# A nanobody against a pyrin domain

An aspartate near the end of a helix, the first of an adjacent pair, is the landmark of this site on a pyrin domain-containing protein from Cyprininae. The binder is a nanobody of 118 residues. All structures and binding effects here come from computation rather than measurement.

Target: MAYVSERLLATLDDLDTGELKRFKWLLKNHKNISAAALEKADTPDTVDLLMKRFGPEEAEKITVDILRKMNHNYLAKELENKQKQGNSFK

Starting nanobody: QVQLQESGGGLVQPGGSLRLSCIASGRTSILHSMGWFRQVPGKERTFVSGIRLGEGVIYYVNSVKGRFTISRDRAKNTVYLQMNSLKPEDTAVYYCAAPEKLKLDWYWGQGTQVTVSS

Folding the sequences together gives this model.
């Protein structure tokens, strides 16, 4: 079992420092995130910002989208797969 | 593939200190980081602190910065959480946790109770 915040944390934790910087750069194009707050954010701060601004479902969608824009398609697919596993209960 | 075992929880007065330990065993080379979450009954467990096992980057949630210190002993595959200036709000079950590299799977310990009460 993994909550959305845990899935996002594990996902972003697989990015190196340069990749996280690029992720945050792409993320600032989304409304409702302060560029200043995002620039200072380490990995768990970034997860918190995503969760607070967009809620869990949209935060995952945005994360997948950005990872694909970064050509990080393996992580994007893994996050989508884990979301399906976590949401298999109806 | 990986087992995590916590120790060091207990009952302490406000302002006191505790040190948690987490030993990792098994195929520990597949772990990206190790860290701590905590859970109050009826709520989601939340991130407390973590350390990336490669480069040693350390993270804390804001509510524990300056009070908690994470460290590791590479030779023992052990991570520690030194908890100082404890508050009643820190009362929770503390879980050692570690995500697997690139698989997004988490390994979890059994949890250790920390109670801060007069």
């Amino acid at each position: 079992m993994a909550y959305v915040s845990e899935r996002l944390l594990a996902t972003l934790d697989d990015l190196d420092t340069g990749e996280l910087k690029r992720f945050k750069w792409l993320l600032k194009n989304h409304k409702n995130i302060s560029a200043a707050a995002l620039e200072k954010a380490d990995t768990p701060d970034t997860v918190d910002l995503l969760m607070k601004r967009f809620g869990p479902e949209e935060a995952e969608k945005i994360t997948v989208d950005i990872l694909r824009k970064m050509n990080h398609n393996y992580l994007a697919k893994e996050l989508e797969n884990k979301q399906k596993q976590g949401n298999s209960f109806k | 593939q990986v087992q995590l075992q916590e120790s060091g929880g207990g009952l302490v007065q406000p302002g006191g200190s505790l040190r948690l330990s987490c030993i990792a065993s098994g195929r520990t080379s597949i772990l990206h980081s190790m860290g701590w979450f905590r859970q109050v009954p009826g709520k989601e467990r939340t991130f407390v602190s973590g350390i990336r096992l490669g480069e040693g980057v350390i993270y804390y949630v804001n509510s524990v910065k300056g009070r908690f210190t994470i460290s590791r002993d590479r030779a023992k595959n052990t991570v520690y959480l030194q908890m100082n200036s404890l508050k009643p709000e820190d009362t929770a079950v503390y879980y050692c946790a570690a995500p697997e590299k690139l698989k997004l799977d988490w390994y979890w310990g059994q949890g250790t109770q920390v109670t801060v009460s007069s």

Numbering is sequential along each chain, with no antibody scheme applied. The landmark is the target's D13. Each round makes substitutions in the baseline, the best nanobody so far.

## Round 1: L102F/L104F

In CDR3, L102 rests on the target's D14 and hydrogen-bonds to it through the backbone, while L104 lies against the target's A10, T11, E78, L79 and K82. With phenylalanine at both, computed binding goes down sharply. No reliable pose emerges. The rings may be too bulky, though neither can be blamed separately.

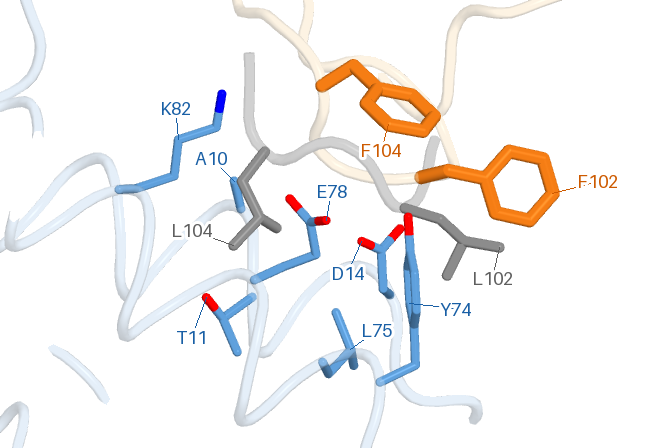
L102F/L104F overlaid on the baseline pose near target D14, E78 and K82, with old side chains gray, new ones orange and target residues blue. Each close-up shows one of several predicted models, with close polar atoms joined by dashes; a bond that most other predictions lack is treated as absent in the text.

## Round 2: W106F

W106 of CDR3 covers the target's E6, L9 and A10 and hydrogen-bonds to the E6 backbone. Phenylalanine here is predicted to be harmless, but without a gain the baseline stays. F106 still touches E6 and A10, while the hydrogen bond and a salt bridge from binder D105 to target K82 disappear. New packing elsewhere, including binder F37 on target L9, may compensate.

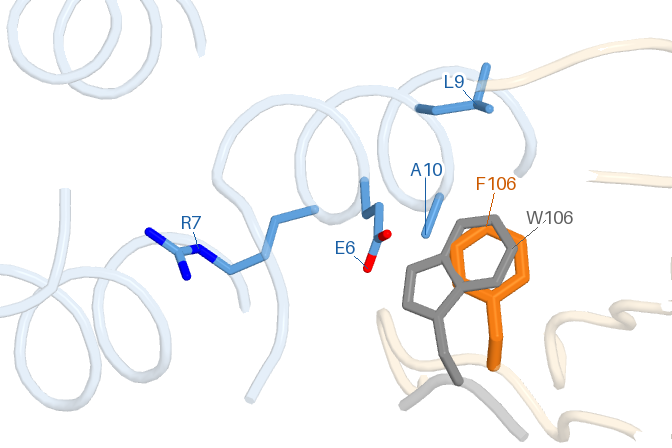
W106F beside target E6, L9 and A10.

## Round 3: K101R/L102P

In CDR3, K101 only grazes the target's D14, the residue that L102 engages. The variant is much less likely to bind, by the model, and has no dependable pose. Proline lacks a backbone NH and may distort the loop, but arginine's share is unknown.

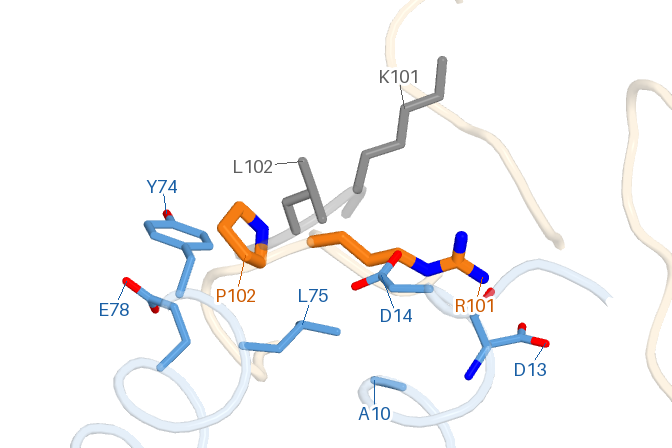
K101R/L102P overlaid on the baseline pose near target D13, D14 and Y74.

## Round 4: S33P/Y59M

S33 of CDR1 hydrogen-bonds to the target's D13. Y59 of CDR2 lies across the target's D42, T43 and P44, hydrogen-bonding to T43. Replacing both is predicted to be very harmful. The model cannot place the variant with confidence, perhaps because both hydroxyl groups are gone.

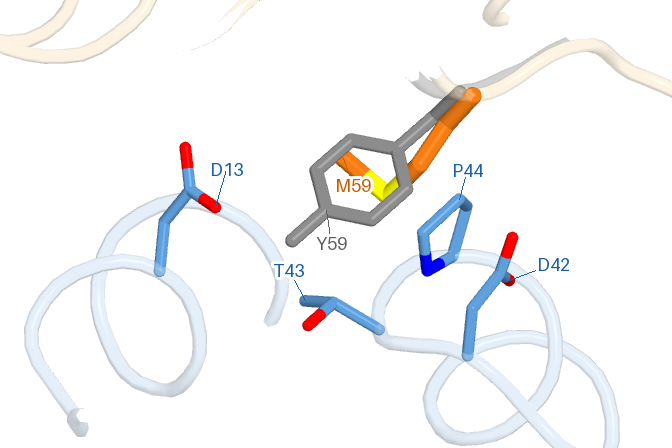
Y59M overlaid on the baseline pose near target D42, T43 and P44.

## Round 5: H32Y

H32 of CDR1 leans on the target's D13 and hydrogen-bonds to its backbone. Tyrosine gives a poorer predicted binder, with an uncertain pose. Its longer side chain may not reproduce the hydrogen-bond geometry of histidine.

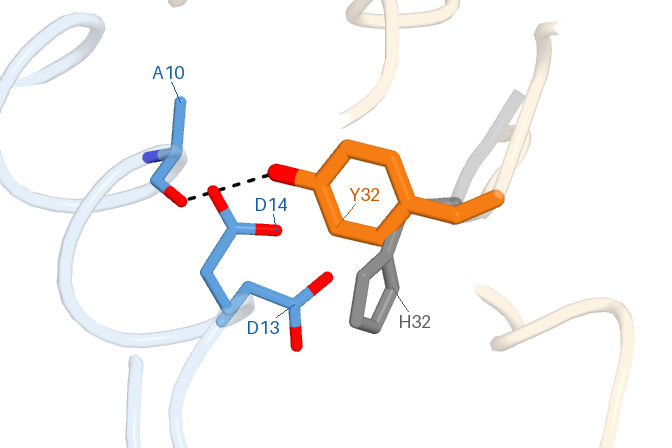
H32Y near target A10, D13 and D14.

## Round 6: K103L/W106N

K103 of CDR3 brushes the target's Y74, E78 and K82, and W106 covers its E6, L9 and A10. Computed binding goes down steeply, leaving no trustworthy pose. Since phenylalanine is tolerated at 106, losing the aromatic surface is a plausible cause, although K103L may contribute.

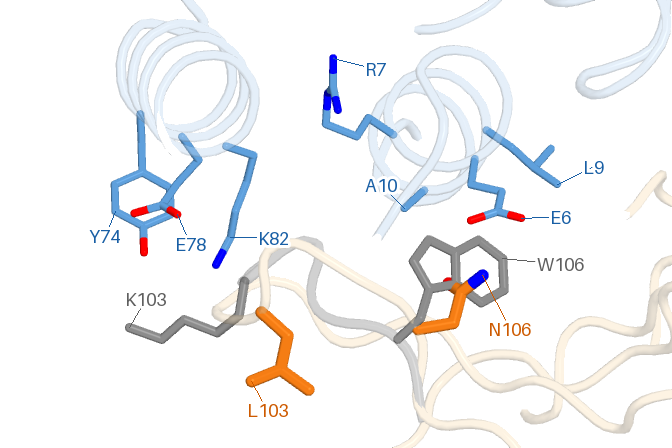
K103L/W106N overlaid on the baseline pose near target E6, A10 and E78.

## Round 7: V57K/L104V

V57 of CDR2 has no lasting target contact, whereas L104 bridges the target helices bearing A10 and E78. This pair is far inferior by the score. No convincing pose forms, and the effect of the added charge cannot be separated from that of the shorter side chain.

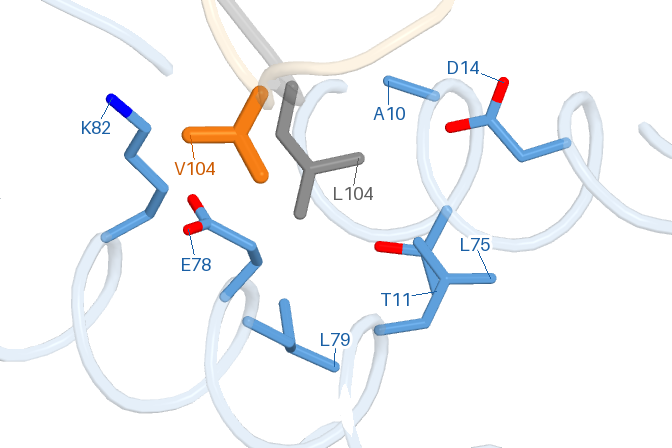
L104V overlaid on the baseline pose near target A10, T11 and L79.

## Round 8: L104N

Here L104 alone changes, at its seat beside the target's A10, T11 and L79. Asparagine makes a much poorer predicted binder, without a settled pose. It resembles leucine in size, so the likely problem is a polar amide in a spot suited to hydrocarbon.

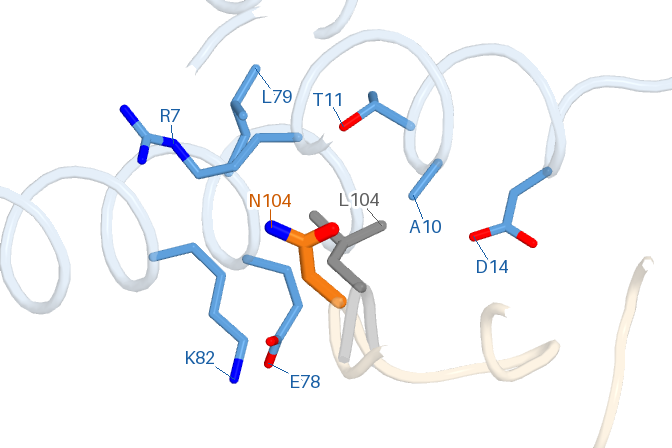
L104N overlaid on the baseline pose near target A10, T11 and L79.

## Round 9: H32K/Y59G

These substitutions replace the histidine on the target's D13 and the tyrosine spanning its D42 to P44. The model rates the variant far less likely to bind and finds no reliable pose. Glycine leaves no side chain to cover P44, which may matter, but H32K is not tested apart from it.

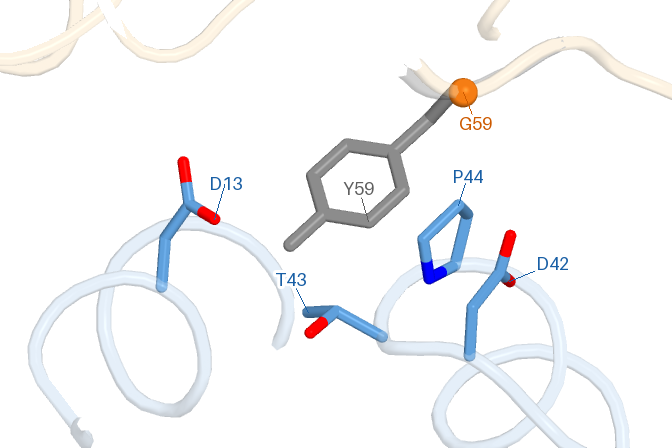
Y59G overlaid on the baseline pose near target D42, T43 and P44.

## Round 10: R52S

R52 of CDR2 forms a salt bridge with the target's D13 and hydrogen-bonds to the backbone of D13 and L15. Serine is predicted to be harmful. S52 makes no steady contact, and binder S33 also loses its hydrogen bond to D13. Serine is probably too short to reach this acidic turn.

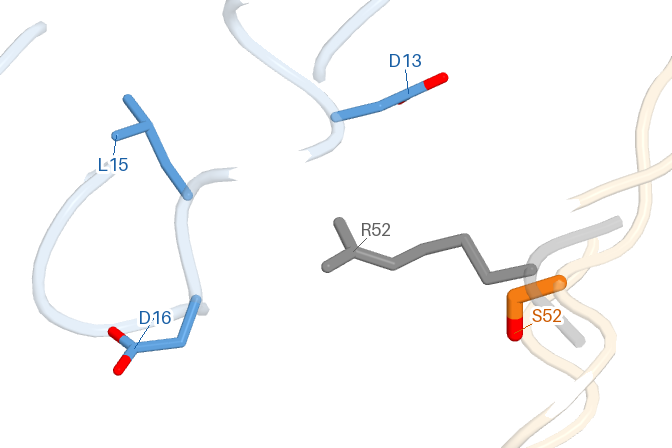
R52S near target D13, L15 and D16.

## Round 11: E55D

E55 of CDR2 makes no consistent contact with the target. With aspartate in its place, computed binding goes down a long way and the pose becomes unreliable. The contacts do not explain this result. All rounds so far leave the starting nanobody as the baseline.

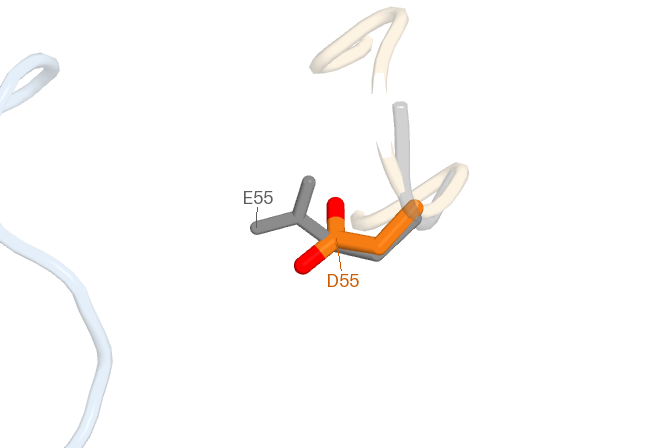
E55D overlaid on the baseline pose, with no target residue close enough to draw.

## Round 12: R52K/V57I/L102G

R52 holds the target's D13 and L15, V57 has no steady partner, and L102 sits on the target's D14. The combination is a better predicted binder and becomes the baseline.

K52 keeps the backbone hydrogen bonds and packs against D13, though without the salt bridge. I57 skims the target's T17, and the G102 backbone hydrogen-bonds to the target's Y74. Lysine seems to retain the reach that serine lacks, and glycine may let CDR3 relax, but no single substitution can take the credit.

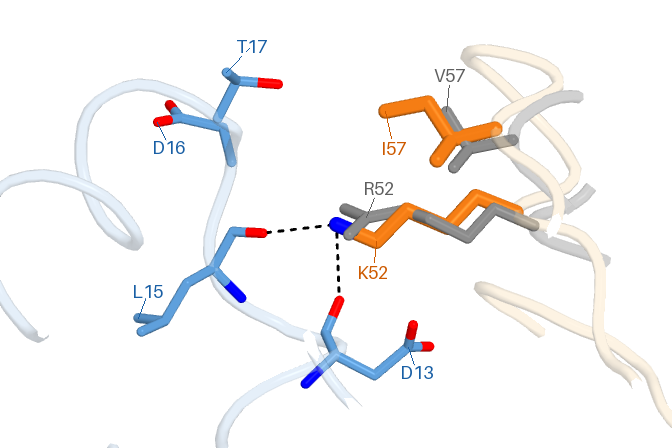
R52K/V57I near target D13, L15 and T17.

## Round 13: G54K/L104V

G54 of CDR2 has no stable target contact, and L104 now touches the target's A10, T11, E78 and L79. Computed binding goes up, so both substitutions carry forward.

V104 meets the target's R7, E78, L79 and K82, while K54 finds no steady partner. Lysine might favor the acidic surface from a distance. L104V also appears in round 7, with the opposite outcome, so its effect may depend on the background, or the accompanying substitutions may decide both results.

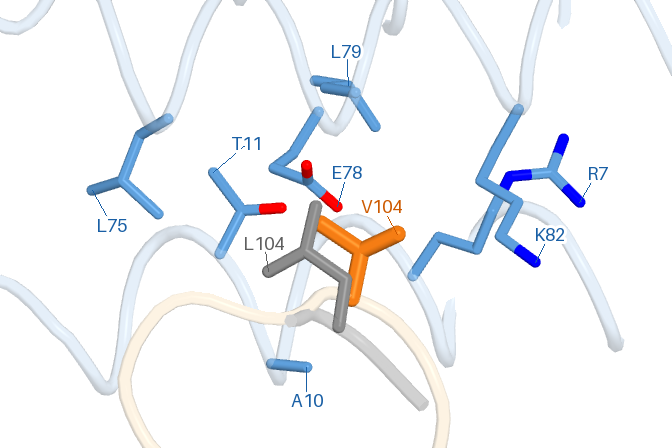
L104V among target R7, E78, L79 and K82.

## Round 14: Y59E/W106Y

Y59 still covers the target's D42 to P44, and W106 its E6, L9 and A10. The pair is predicted to be strongly harmful, and no credible pose results. Glutamate near the target's D42 could be repelled, although the tyrosine at 106 cannot be cleared.

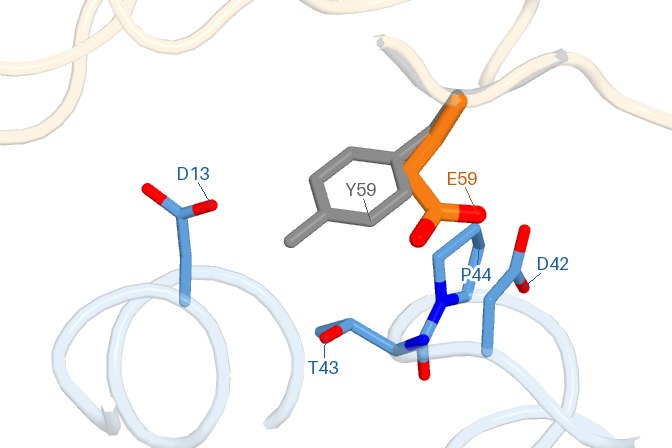
Y59E overlaid on the baseline pose near target D42, T43 and P44.

## Round 15: G102L/V104L/W106H

In this baseline the G102 backbone hydrogen-bonds to the target's D14, V104 lies by its L79, and W106 covers its E6 and L9. The variant is far inferior by the score and cannot be placed reliably. Both leucines are compatible with the starting pose, so suspicion falls on the smaller, more polar histidine, though it is not isolated.

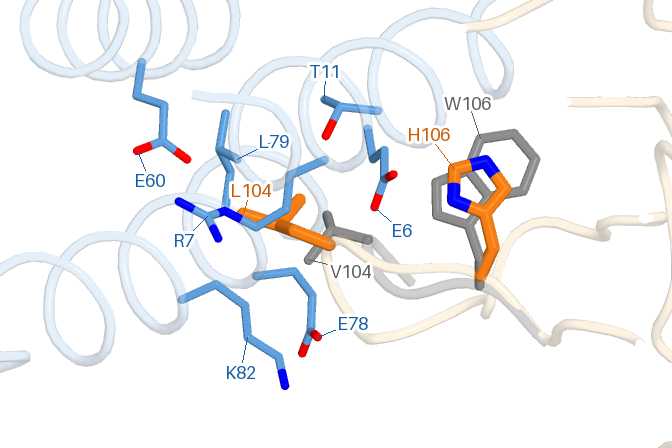
V104L/W106H overlaid on the baseline pose near target E6, E78 and L79.

## Round 16: K52P/V104K

K52 hydrogen-bonds to the backbone of the target's D13 and L15, and V104 nestles among its R7, E78, L79 and K82. The result is a far poorer predicted binder with no clear pose. Either change could be responsible: proline cannot donate those bonds, and lysine brings positive charge near R7 and K82.

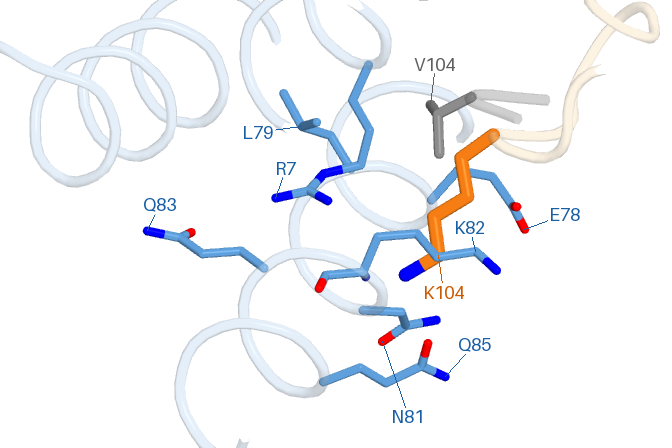
V104K overlaid on the baseline pose near target R7, E78 and K82.

## Round 17: P99R

P99 of CDR3 touches only the target's A10. Arginine is predicted to be helpful, and this variant becomes the baseline.

R99 forms salt bridges with the target's D13 and D14, packs against both and A10, and hydrogen-bonds to the A10 backbone. Binder Q39 and R45 gain contacts with the target's Y3, and V104 with its T11, while H32 stops packing on D13. The likely benefit is a long, positive side chain that serves both aspartates at once.

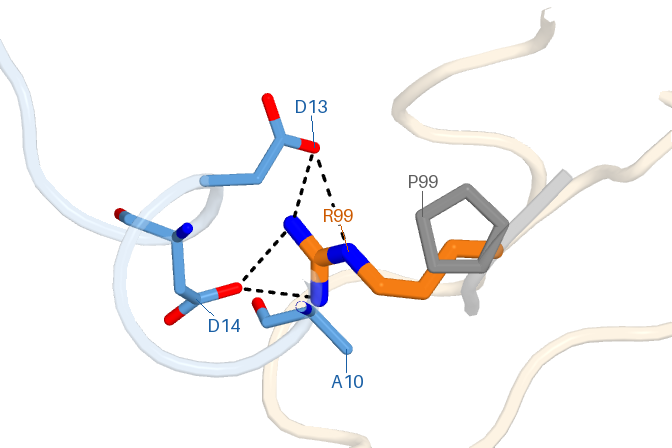
P99R beside target A10, D13 and D14.

## Round 18: H32K/Y59M/G102F

H32 hydrogen-bonds to the backbone of the target's D13, Y59 spans its D42 to P44, and the G102 backbone bonds to its D14. Computed binding goes down, and the baseline stands.

K32 shifts onto D14, and M59 keeps only P44. F102 retains the backbone bond and adds packing on the target's Y74. Binder K101 loses its salt bridge to D14, R99 its packing there, and V104 its contact with T11. These losses probably outweigh the new packing, but cannot be assigned to one substitution.

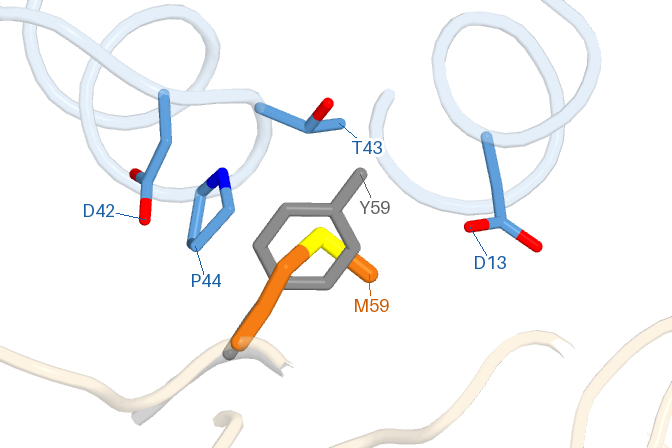
Y59M near target D42, T43 and P44.

## The resulting design

The best design comes from round 17 and carries R52K/G54K/V57I/P99R/L102G/L104V. It is a far better predicted binder than the starting nanobody, with a confidently modelled interface.

Final nanobody: QVQLQESGGGLVQPGGSLRLSCIASGRTSILHSMGWFRQVPGKERTFVSGIKLKEGIIYYVNSVKGRFTISRDRAKNTVYLQMNSLKPEDTAVYYCAAREKGKVDWYWGQGTQVTVSS

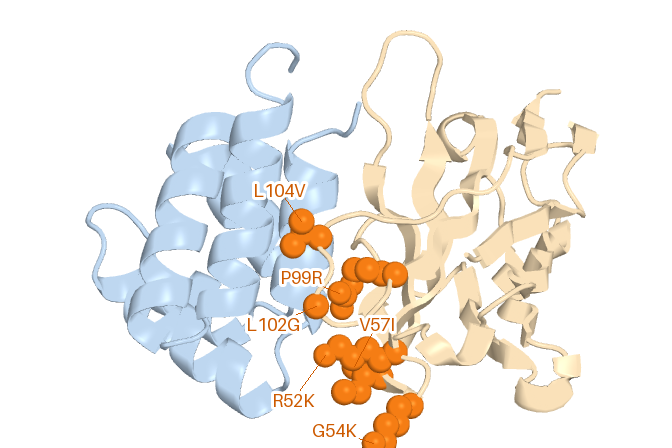
The final complex, with the target pale blue, the binder pale orange and side chains that differ from the start as orange spheres.

## What the target favors

The predictions favor positive charge and hydrogen-bond donors around the target's D13 and D14. Arginine at binder position 99 has the clearest support, and a long basic residue at 52 reaches the neighboring backbone. H32, S33, K101 and the G102 backbone complete this network.

Elsewhere, the model favors a modest aliphatic side chain at binder position 104 beside the target's L79, tryptophan or phenylalanine at 106 over its E6 and A10, and tyrosine at 59 across its D42 to P44. Binder F37 and F47 cover the target's L9, while binder R45 and D105 pair with its E6 and K82, though these four positions are never varied.

Taken singly, the changes to avoid are asparagine at 104, serine at 52, tyrosine at 32 and, for reasons unexplained, aspartate at 55. New prolines, replacements of Y59 and more polar residues at 106 also accompany poorer predicted binding, but only in combinations, so those warnings are less certain.